# Redesigning an antibody against ribonuclease P protein

The target is the protein component of ribonuclease P from Marispirochaeta, part of the enzyme that trims the 5′ ends of precursor tRNAs. The site is a polar patch of loops, flanked by strands and a short stretch of helix, with both acidic and basic side chains.

Target sequence: MRKSPTSLSRDERLRRRGDITSLFAAGKSVSGGALRLVYRSNGSDTSRLLVTLRRKFGTAVERNRARRLVKEAYRIQKSNIRSGYDIGFVVYQKSMSYTETAEAMLSLLKRAGLYEN

Starting antibody Fv: VH: DVQLQESGPSLVKPSQTLSLTCSVTGDSITNRLQSWIRKFPGNRLEYMGYVKYQNKVFYNPSLKSRISITRDTSKNQYYLDLNSVTTEDTATYYCANAARHYWGQGTLVTVSA VL: DIVLTQSPATLSVTPGNSVSLSCRASQSVDDDLHWYQQKSHESPRLLIKAASTLVSGIPSRFSGSGSGTDFTLSINSVETEDFGMYFCQQGKNLPRTFGGGTKLEIK

A model of the two together, with the target as the first chain:
């Protein structure tokens, strides 16, 4: 995964297996068909992002594009997203545009109470 | 290890601006949320607000337009300005790391004529 | 604002015994509830984050449980260093709010 000037820093990524397991075991969930949002307070000031895909999502190219679109949509909005949460997105729908991805993500964040103003 | 240190005046006159600095060592504030909290006489704690990534702020509505929280990431410091103070603003002021592990030691600010 | 009600206000205990401290929220805060200890002349210290996650370096005799509106901090076999004030704090809604505290004192 290449970094860009606006990429998420290392401490903004949910990477440890135990933390990922805890998120899915104890987290709250909201779904919108194209995406599922799972979230849990992490007790810190930094929200951490995980992007994952449903089983049998598609080709490697399709998977990489889906991850990139969700990460980019998140990065654009991250100053408006509540701090202190582990946030996971599970991507279900292939071939979304950036705009479709961003709208789906925003809708879920608002429903979860994670979007600030 | 993260450390926070409040600095500023201990006595402020009514109607003036209370200005405090929090100096942070051991971690960068750039991608963090940094808070101000005060403890009134009688031990009531009030969350005043924060500044975070991209200088986004939250201010407790109880403080309305009197509060400003800013930061200087090159100095690893953040600041509290509370305008038009009254004696009801007398409290111990804490800066706090939003990782919740560290608070500053606190500084008592008395508002008195 | 979300009101956090801590009970009891004071809890007297003989070292070696176990205690539970209650924090009740006026509305659901999910698991966004955190426990602090404050000893005399010290700053608050975080013990438990996200209702049940023990902070690194905090003794394992401390544990937290609950979700939604009812939360408990438990101290198994209280030690003399544990006496002091305990506060809960919610971060679900802004402004973040604190409970009124429970004083843990020697019986």
């Amino acid at each position: 995964m290449r970094k860009s000037p606006t990429s998420l820093s290392r401490d903004e990524r949910l990477r440890r297996r135990g933390d990922i397991t805890s998120l899915f075991a104890a987290g709250k969930s909201v779904s919108g068909g194209a995406l599922r949002l799972v979230y849990r307070s992490n007790g810190s000031d930094t929200s951490r992002l995980l992007v994952t895909l449903r089983r049998k999502f598609g080709t490697a190219v399709e998977r990489n594009r889906a991850r990139r679109l969700v990460k980019e949509a998140y990065r654009i909005q991250k100053s408006n997203i509540r701090s202190g949460y582990d946030i996971g997105f599970v991507v279900y729908q292939k071939s979304m545009s950036y705009t479709e991805t961003a709208e789906a993500m925003l809708s879920l964040l608002k429903r979860a109470g994670l979007y600030e103003n | 290890d993260v450390q926070l240190q409040e600095s500023g005046p201990s006595l402020v006159k009514p109607s003036q601006t209370l200005s405090l600095t929090c100096s942070v060592t051991g971690d960068s504030i750039t991608n963090r949320l940094q808070s101000w909290i005060r403890k009134f006489p009688g031990n009531r704690l009030e969350y005043m607000g924060y500044v975070k990534y991209q200088n986004k702020v939250f201010y407790n509505p109880s403080l309305k337009s009197r509060i400003s929280i800013t930061r200087d990431t090159s100095k690893n410091q953040y600041y509290l300005d509370l305008n038009s103070v009254t004696t009801e603003d007398t409290a111990t002021y804490y800066c706090a790391n939003a990782a919740r592990h560290y608070w500053g030691q606190g500084t008592l600010v008395t508002v008195s004529a | 604002d979300i009101v956090l009600t801590q009970s009891p206000a004071t809890l007297s205990v003989t070292p070696g015994n176990s205690v539970s401290l209650s924090c009740r929220a006026s509305q659901s805060v999910d698991d966004d509830l955190h426990w602090y200890q404050q000893k005399s002349h010290e700053s608050p210290r975080l013990l438990i984050k996200a209702a049940s996650t023990l902070v690194s370096g905090i003794p394992s005799r401390f544990s937290g449980s609950g979700s939604g509106t009812d939360f408990t901090l438990s101290i198994n076999s209280v030690e003399t260093e544990d006496f002091g004030m305990y506060f809960c704090q919610q971060g679900k809604n802004l402004p973040r709010t604190f409970g009124g505290g429970t004083k843990l004192e020697i019986k």

Binder residues are marked HC (heavy chain) or LC (light chain), and numbering runs sequentially along each chain. Every structure and effect described here comes from computational prediction, with nothing measured.

In the starting model, HC L33 and A98 rest against target D45, while HC Y50 and K52 engage target E116. LC D30 and D31 form salt bridges with target K28 and R40, and the CDR-L3 backbone hydrogen bonds to target R82.

## Design 1: HC A98I/R100N and LC S52L/G91A

As a result of these four substitutions, predicted affinity falls below that of the starting design. HC A98 in CDR-H3 and LC G91 in CDR-L3 originally make backbone hydrogen bonds to target D45 and R82, while the other two lack steady contacts. Larger side chains may disturb those close approaches, but the variant cannot be placed reliably.

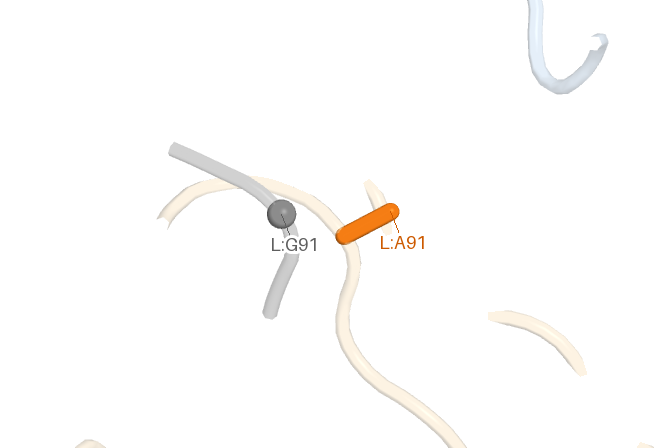
LC G91A has no target residue close enough to draw; close-ups show old side chains in gray, new ones in orange and target residues in blue. These views use one predicted model apiece and draw its polar contacts as dashes; the text goes by what most predictions agree on, which may be fewer bonds.

## Design 2: HC L33N and LC D30P/D31N/G91S

When introduced into the starting binder, this set is predicted to impair binding. It removes the leucine against target D45 and the CDR-L1 charges paired with target K28 and R40. Either loss could matter, though the new binding geometry is uncertain.

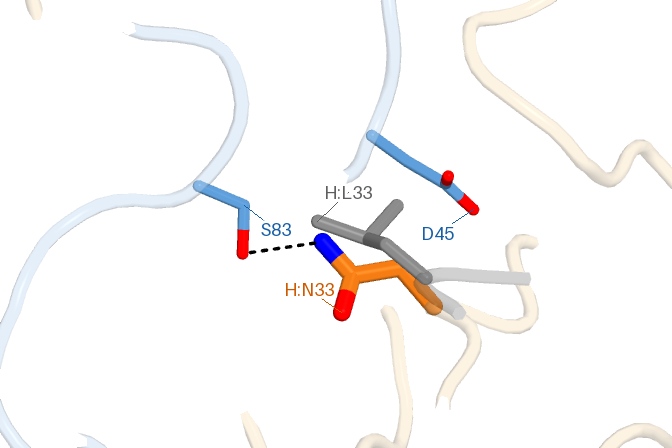
HC L33N with target D45 and S83.

## Design 3: LC D30Q

Were the starting binder to take on LC D30Q alone, the expected result would be weaker binding. Glutamine can hydrogen bond but cannot replace aspartate's salt bridge to target K28. No dependable pose emerges, so the value of that charge is an inference.

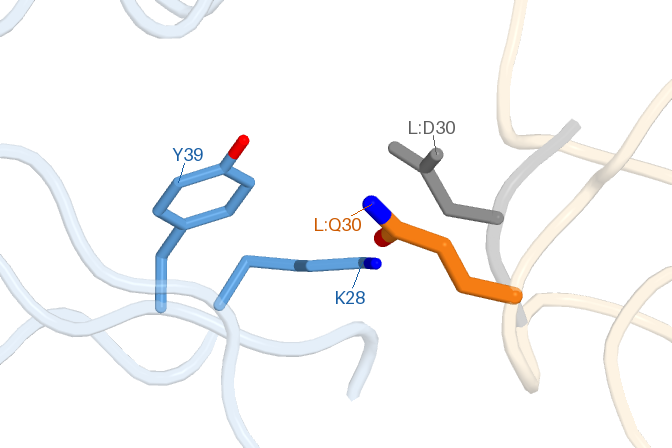
LC D30Q with target K28 and Y39.

## Design 4: HC Y53V and LC D32E/G91S/N93V

The modelled interface after these substitutions is plausibly more stable, making this the best design so far. In CDR-L1, the longer LC E32 gives up a hydrogen bond to target S41, keeps one to Y85 and lies against both. LC S91 retains the backbone bond to target R82, which LC V93 only grazes, as the asparagine did.

HC V53 still touches target S79 but loses K78, and the salt bridge from LC D31 to target R40 disappears. These contacts do not readily explain the gain. All four substitutions carry forward.

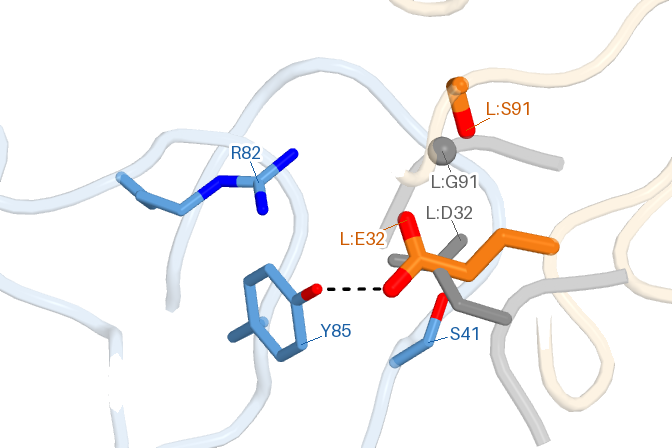
LC D32E/G91S with target S41, R82 and Y85.

## Design 5: HC K56E/N97G/A99I and LC H34A

For the binder carrying this set, predicted association is strongly disfavored relative to design 4. Beforehand, HC K56 hydrogen bonds to target N80 and HC A99 sits against target S44, while HC N97 and LC H34 brush target D45 and G43. Charge reversal, crowding or a looser CDR-H3 could each contribute, but there is no reliable pose to tell them apart.

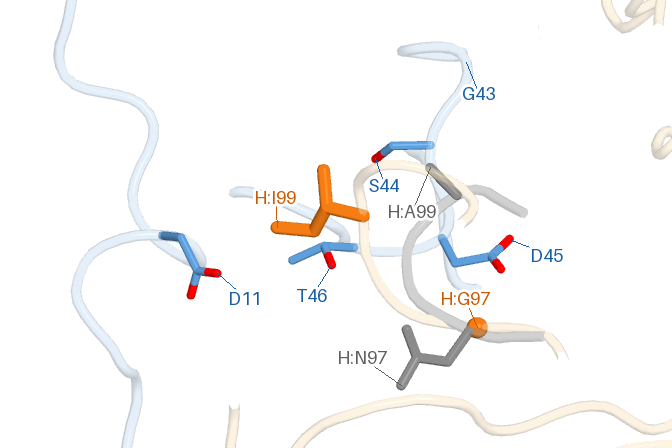
HC N97G/A99I laid onto the earlier design's pose, with target G43, S44, D45 and T46.

## Design 6: LC L94I/R96Q

Our model suggests that LC L94I/R96Q, both in CDR-L3, enhances recognition relative to design 4. LC I94 settles against target R82, whereas the leucine had no steady partner. Its branched hydrocarbon may suit the arginine's aliphatic stem.

LC Q96 loses the salt bridge to target D45, but HC R32 takes over that pairing and leaves target D11. Packing also lapses between HC L33 and target D45, and between LC K49 and target G43. Neither substitution can be credited alone, and both are kept.

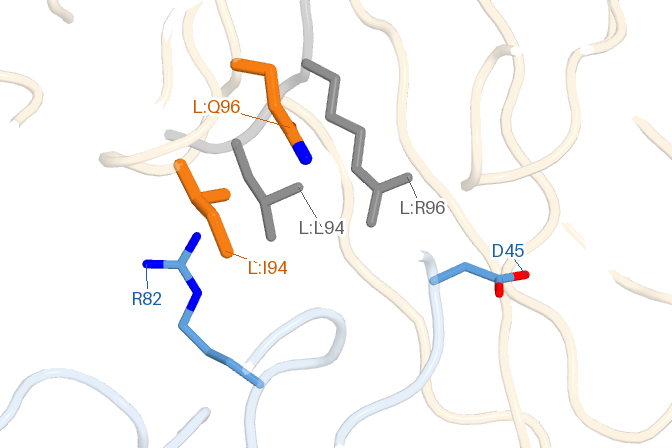
LC L94I/R96Q with target D45 and R82.

## Design 7: HC V53N and LC S91Y/K92M/I94W

As a result of these substitutions, much predicted affinity is lost against design 6. HC V53 only skims target S79, but all three LC positions hold target R82, through backbone bonds at 91 and 92 and packing at 94. Two large aromatics may crowd that arrangement, although the variant's placement is unresolved.

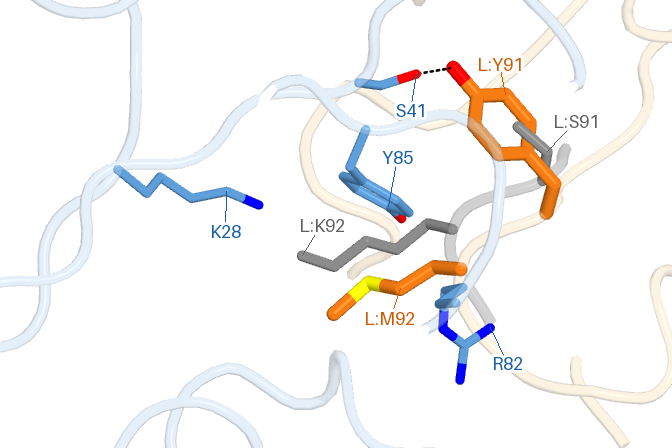
LC S91Y/K92M with target K28, S41, R82 and Y85.

## Design 8: HC R32L/L33N and LC E32M/I94V

When introduced into design 6, this combination severely impairs predicted binding. Leucine cannot replace the salt bridge from HC R32 to target D45, and methionine is a poor stand-in for the hydrogen bond from LC E32 to target Y85. The other two positions touch target D45 and R82, so with no trustworthy pose, all four remain suspects.

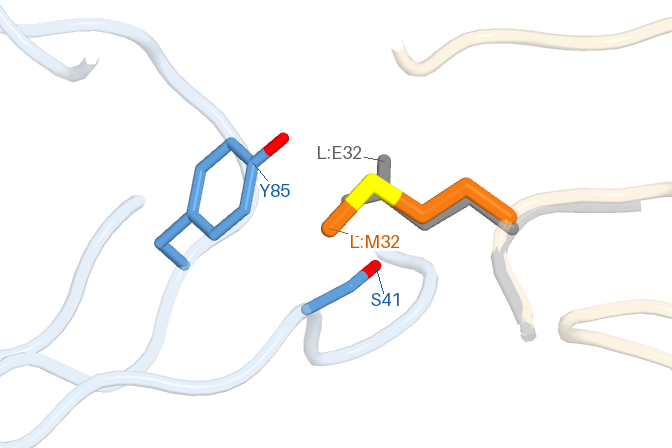
LC E32M laid onto the earlier design's pose, with target S41 and Y85.

## Design 9: HC L33V/V53F/Q54A/N55D

Were design 6 to take on these substitutions, the predicted result would be improved binding. In CDR-H1, HC V33 keeps the backbone bond to target D45 and adds packing against it. In CDR-H2, HC F53 reaches target K78, whose long hydrocarbon chain may suit an aromatic ring.

HC A54 gives up a hydrogen bond to target S79, and HC position 55 has no steady contact either way. LC K92 also no longer sits near the like charge of target K28. Better packing may outweigh the lost bond, and all four substitutions join the best design so far.

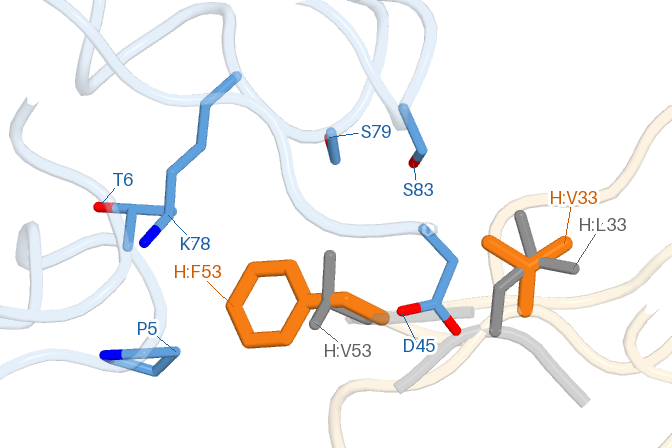
HC L33V/V53F with target residues including D45, K78 and S79.

## Design 10: HC Y50H

The modelled interface after HC Y50H is plausibly far less stable than that of design 9. This CDR-H2 tyrosine hydrogen bonds to target E116. The shorter histidine may not span the gap, though the model cannot position the variant with confidence.

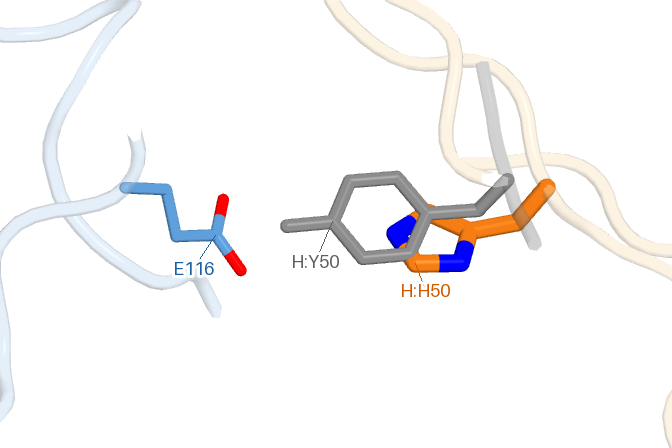
HC Y50H with target E116.

## Design 11: HC R32K/Y50K/K52H/K56T

For the binder carrying these four, computed association is heavily disfavored relative to design 9. The set replaces both partners of target E116, HC Y50 and K52, along with the arginine paired with target D45 and the lightly engaged HC K56. No reliable pose results, and disruption around target E116 is one likely cause.

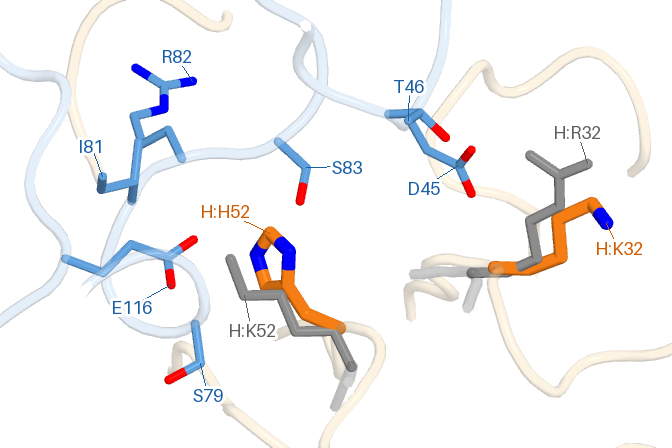
HC R32K/K52H laid onto the earlier design's pose, with target D45, S79, I81, S83 and E116.

## Design 12: HC N31T/Y50L and LC D31E/S91G

Our model suggests that this set greatly hinders recognition compared with design 9. HC N31 and LC D31 make only glancing contacts, and glycine at LC 91 already bonds to target R82 in the starting design. Suspicion therefore falls on HC Y50L, which removes the hydroxyl serving target E116, but the substitution is not isolated and the pose is uncertain.

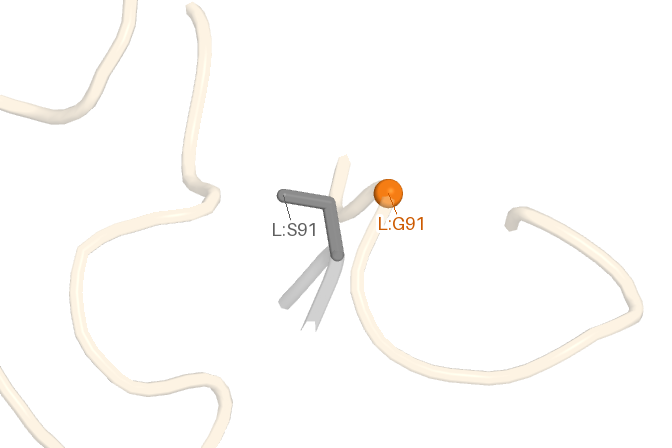
LC S91G, with no target residue close enough to draw.

## Design 13: HC V33T/F53L/A54L/A99P

As a result of these substitutions, predicted affinity drops below that of design 9. HC T33 keeps its backbone bond to target D45 but loses the packing, HC L53 only brushes target K78, and HC P99 keeps target D45 but loses S44. HC L54 gains packing against target P5 and S79, apparently too little to compensate.

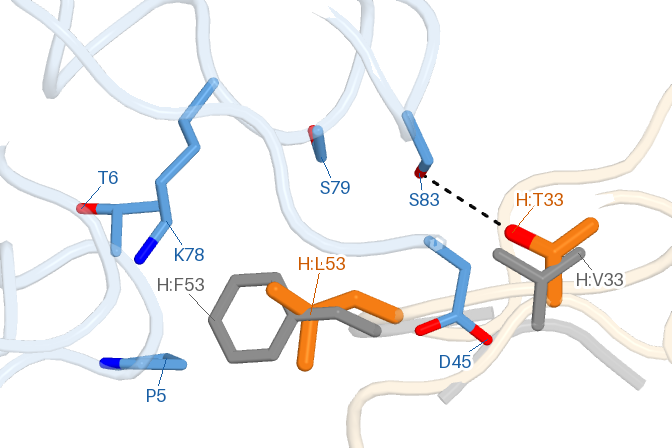
HC V33T/F53L with target residues including P5, D45, K78 and S79.

## Design 14: HC K52H

When introduced alone into design 9, HC K52H sharply impairs predicted binding. This CDR-H2 lysine hydrogen bonds to target S83 and the backbone of S79 and I81, and forms a salt bridge with E116. The variant has no dependable pose, but a shorter, mostly neutral histidine seems unable to sustain that network.

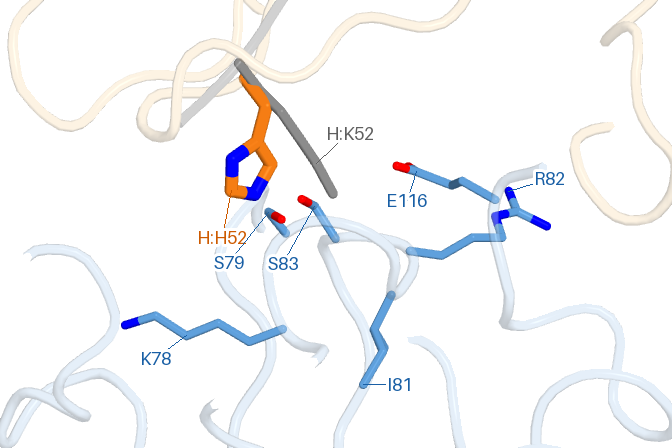
HC K52H laid onto the earlier design's pose, with target S79, I81, S83 and E116.

## Design 15: HC V33I/K52I

Were design 9 to take on HC V33I/K52I, a large loss of binding would be expected. Isoleucine at HC 52 offers neither charge nor side-chain hydrogen bonds, which again points to a need for lysine's amino group. The complex is too uncertain to show what the extra bulk at HC 33 does beside target D45.

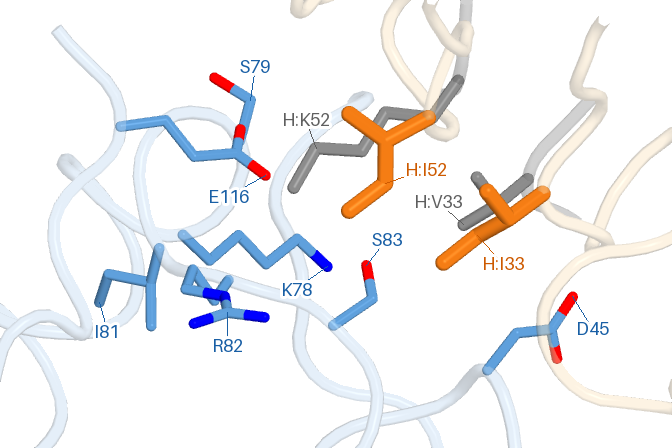
HC V33I/K52I laid onto the earlier design's pose, with target D45, S79, I81, S83 and E116.

## Design 16: HC V33T

The modelled interface after HC V33T alone is plausibly less stable than that of design 9. Valine's packing and backbone bond to target D45 give way to faint contact with target D45 and S83. HC R32 also loses its salt bridge to D45, and HC A99 and R100 stop packing there, although A99 gains a backbone bond. Since threonine is about valine's size, its polarity may be what unsettles the cluster.

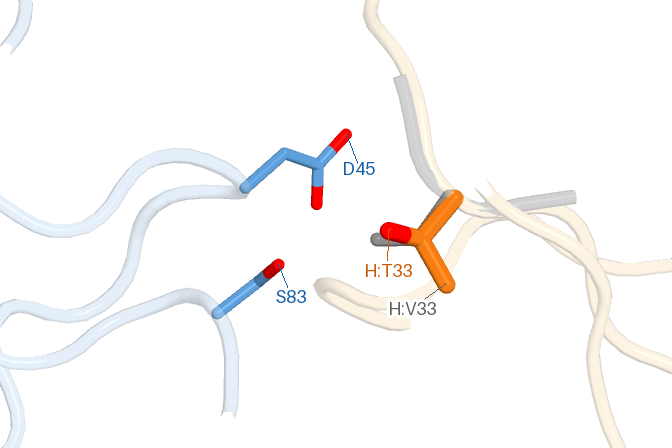
HC V33T with target D45 and S83.

## Design 17: HC N31W

For the binder carrying HC N31W, predicted association is favored over design 9. The CDR-H1 asparagine only grazes target T46, whereas tryptophan spreads across target K3, S4 and P5. HC A54 now also rests against target P5. The broad ring probably helps by extending the interface onto the target's N-terminal segment, and the substitution is kept.

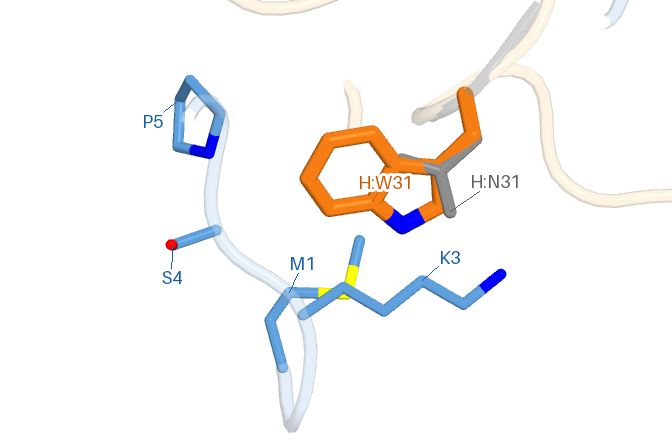
HC N31W with target M1, K3, S4 and P5.

## The final design

Design 17 is the best overall, with predicted binding far better than at the start. It carries HC N31W/L33V/Y53F/Q54A/N55D and LC D32E/G91S/N93V/L94I/R96Q, and its interface is modelled with confidence.

Final sequence: VH: DVQLQESGPSLVKPSQTLSLTCSVTGDSITWRVQSWIRKFPGNRLEYMGYVKFADKVFYNPSLKSRISITRDTSKNQYYLDLNSVTTEDTATYYCANAARHYWGQGTLVTVSA VL: DIVLTQSPATLSVTPGNSVSLSCRASQSVDDELHWYQQKSHESPRLLIKAASTLVSGIPSRFSGSGSGTDFTLSINSVETEDFGMYFCQQSKVIPQTFGGGTKLEIK

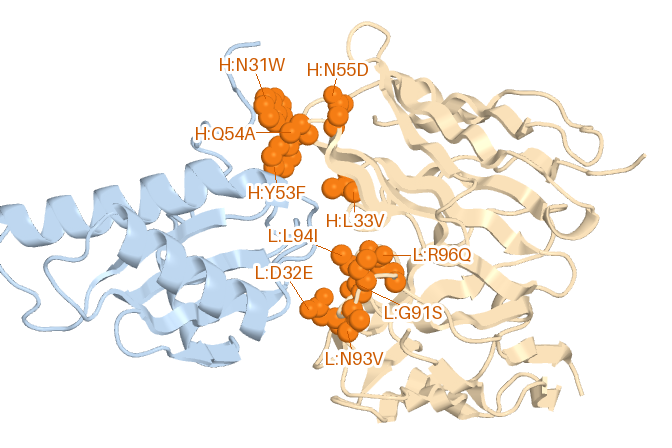
The final complex, with the target in pale blue, the binder in pale orange and side chains that differ from the start as orange spheres.

## What this target wants from a binder

The predictions favor precise polar anchors: tyrosine at HC 50 and lysine at HC 52 for target E116, with the lysine also holding the S79 to S83 stretch, and aspartate at LC 30 for target K28. Around target D45, they favor a nonpolar valine at HC 33, alongside a salt bridge from HC R32.

Beyond these anchors, they favor added packing, most clearly from tryptophan at HC 31 on the target's N-terminal segment. HC F53 on target K78, LC E32 on target S41 and Y85, and LC I94 on target R82 fit the same picture, though each arrives with other substitutions.

The changes to avoid, on these predictions, are shortening or neutralizing the anchors and making HC 33 polar. Evidence from combined substitutions also cautions against bulky side chains where CDR-H3 meets target S44 and D45, or where the CDR-L3 backbone holds target R82.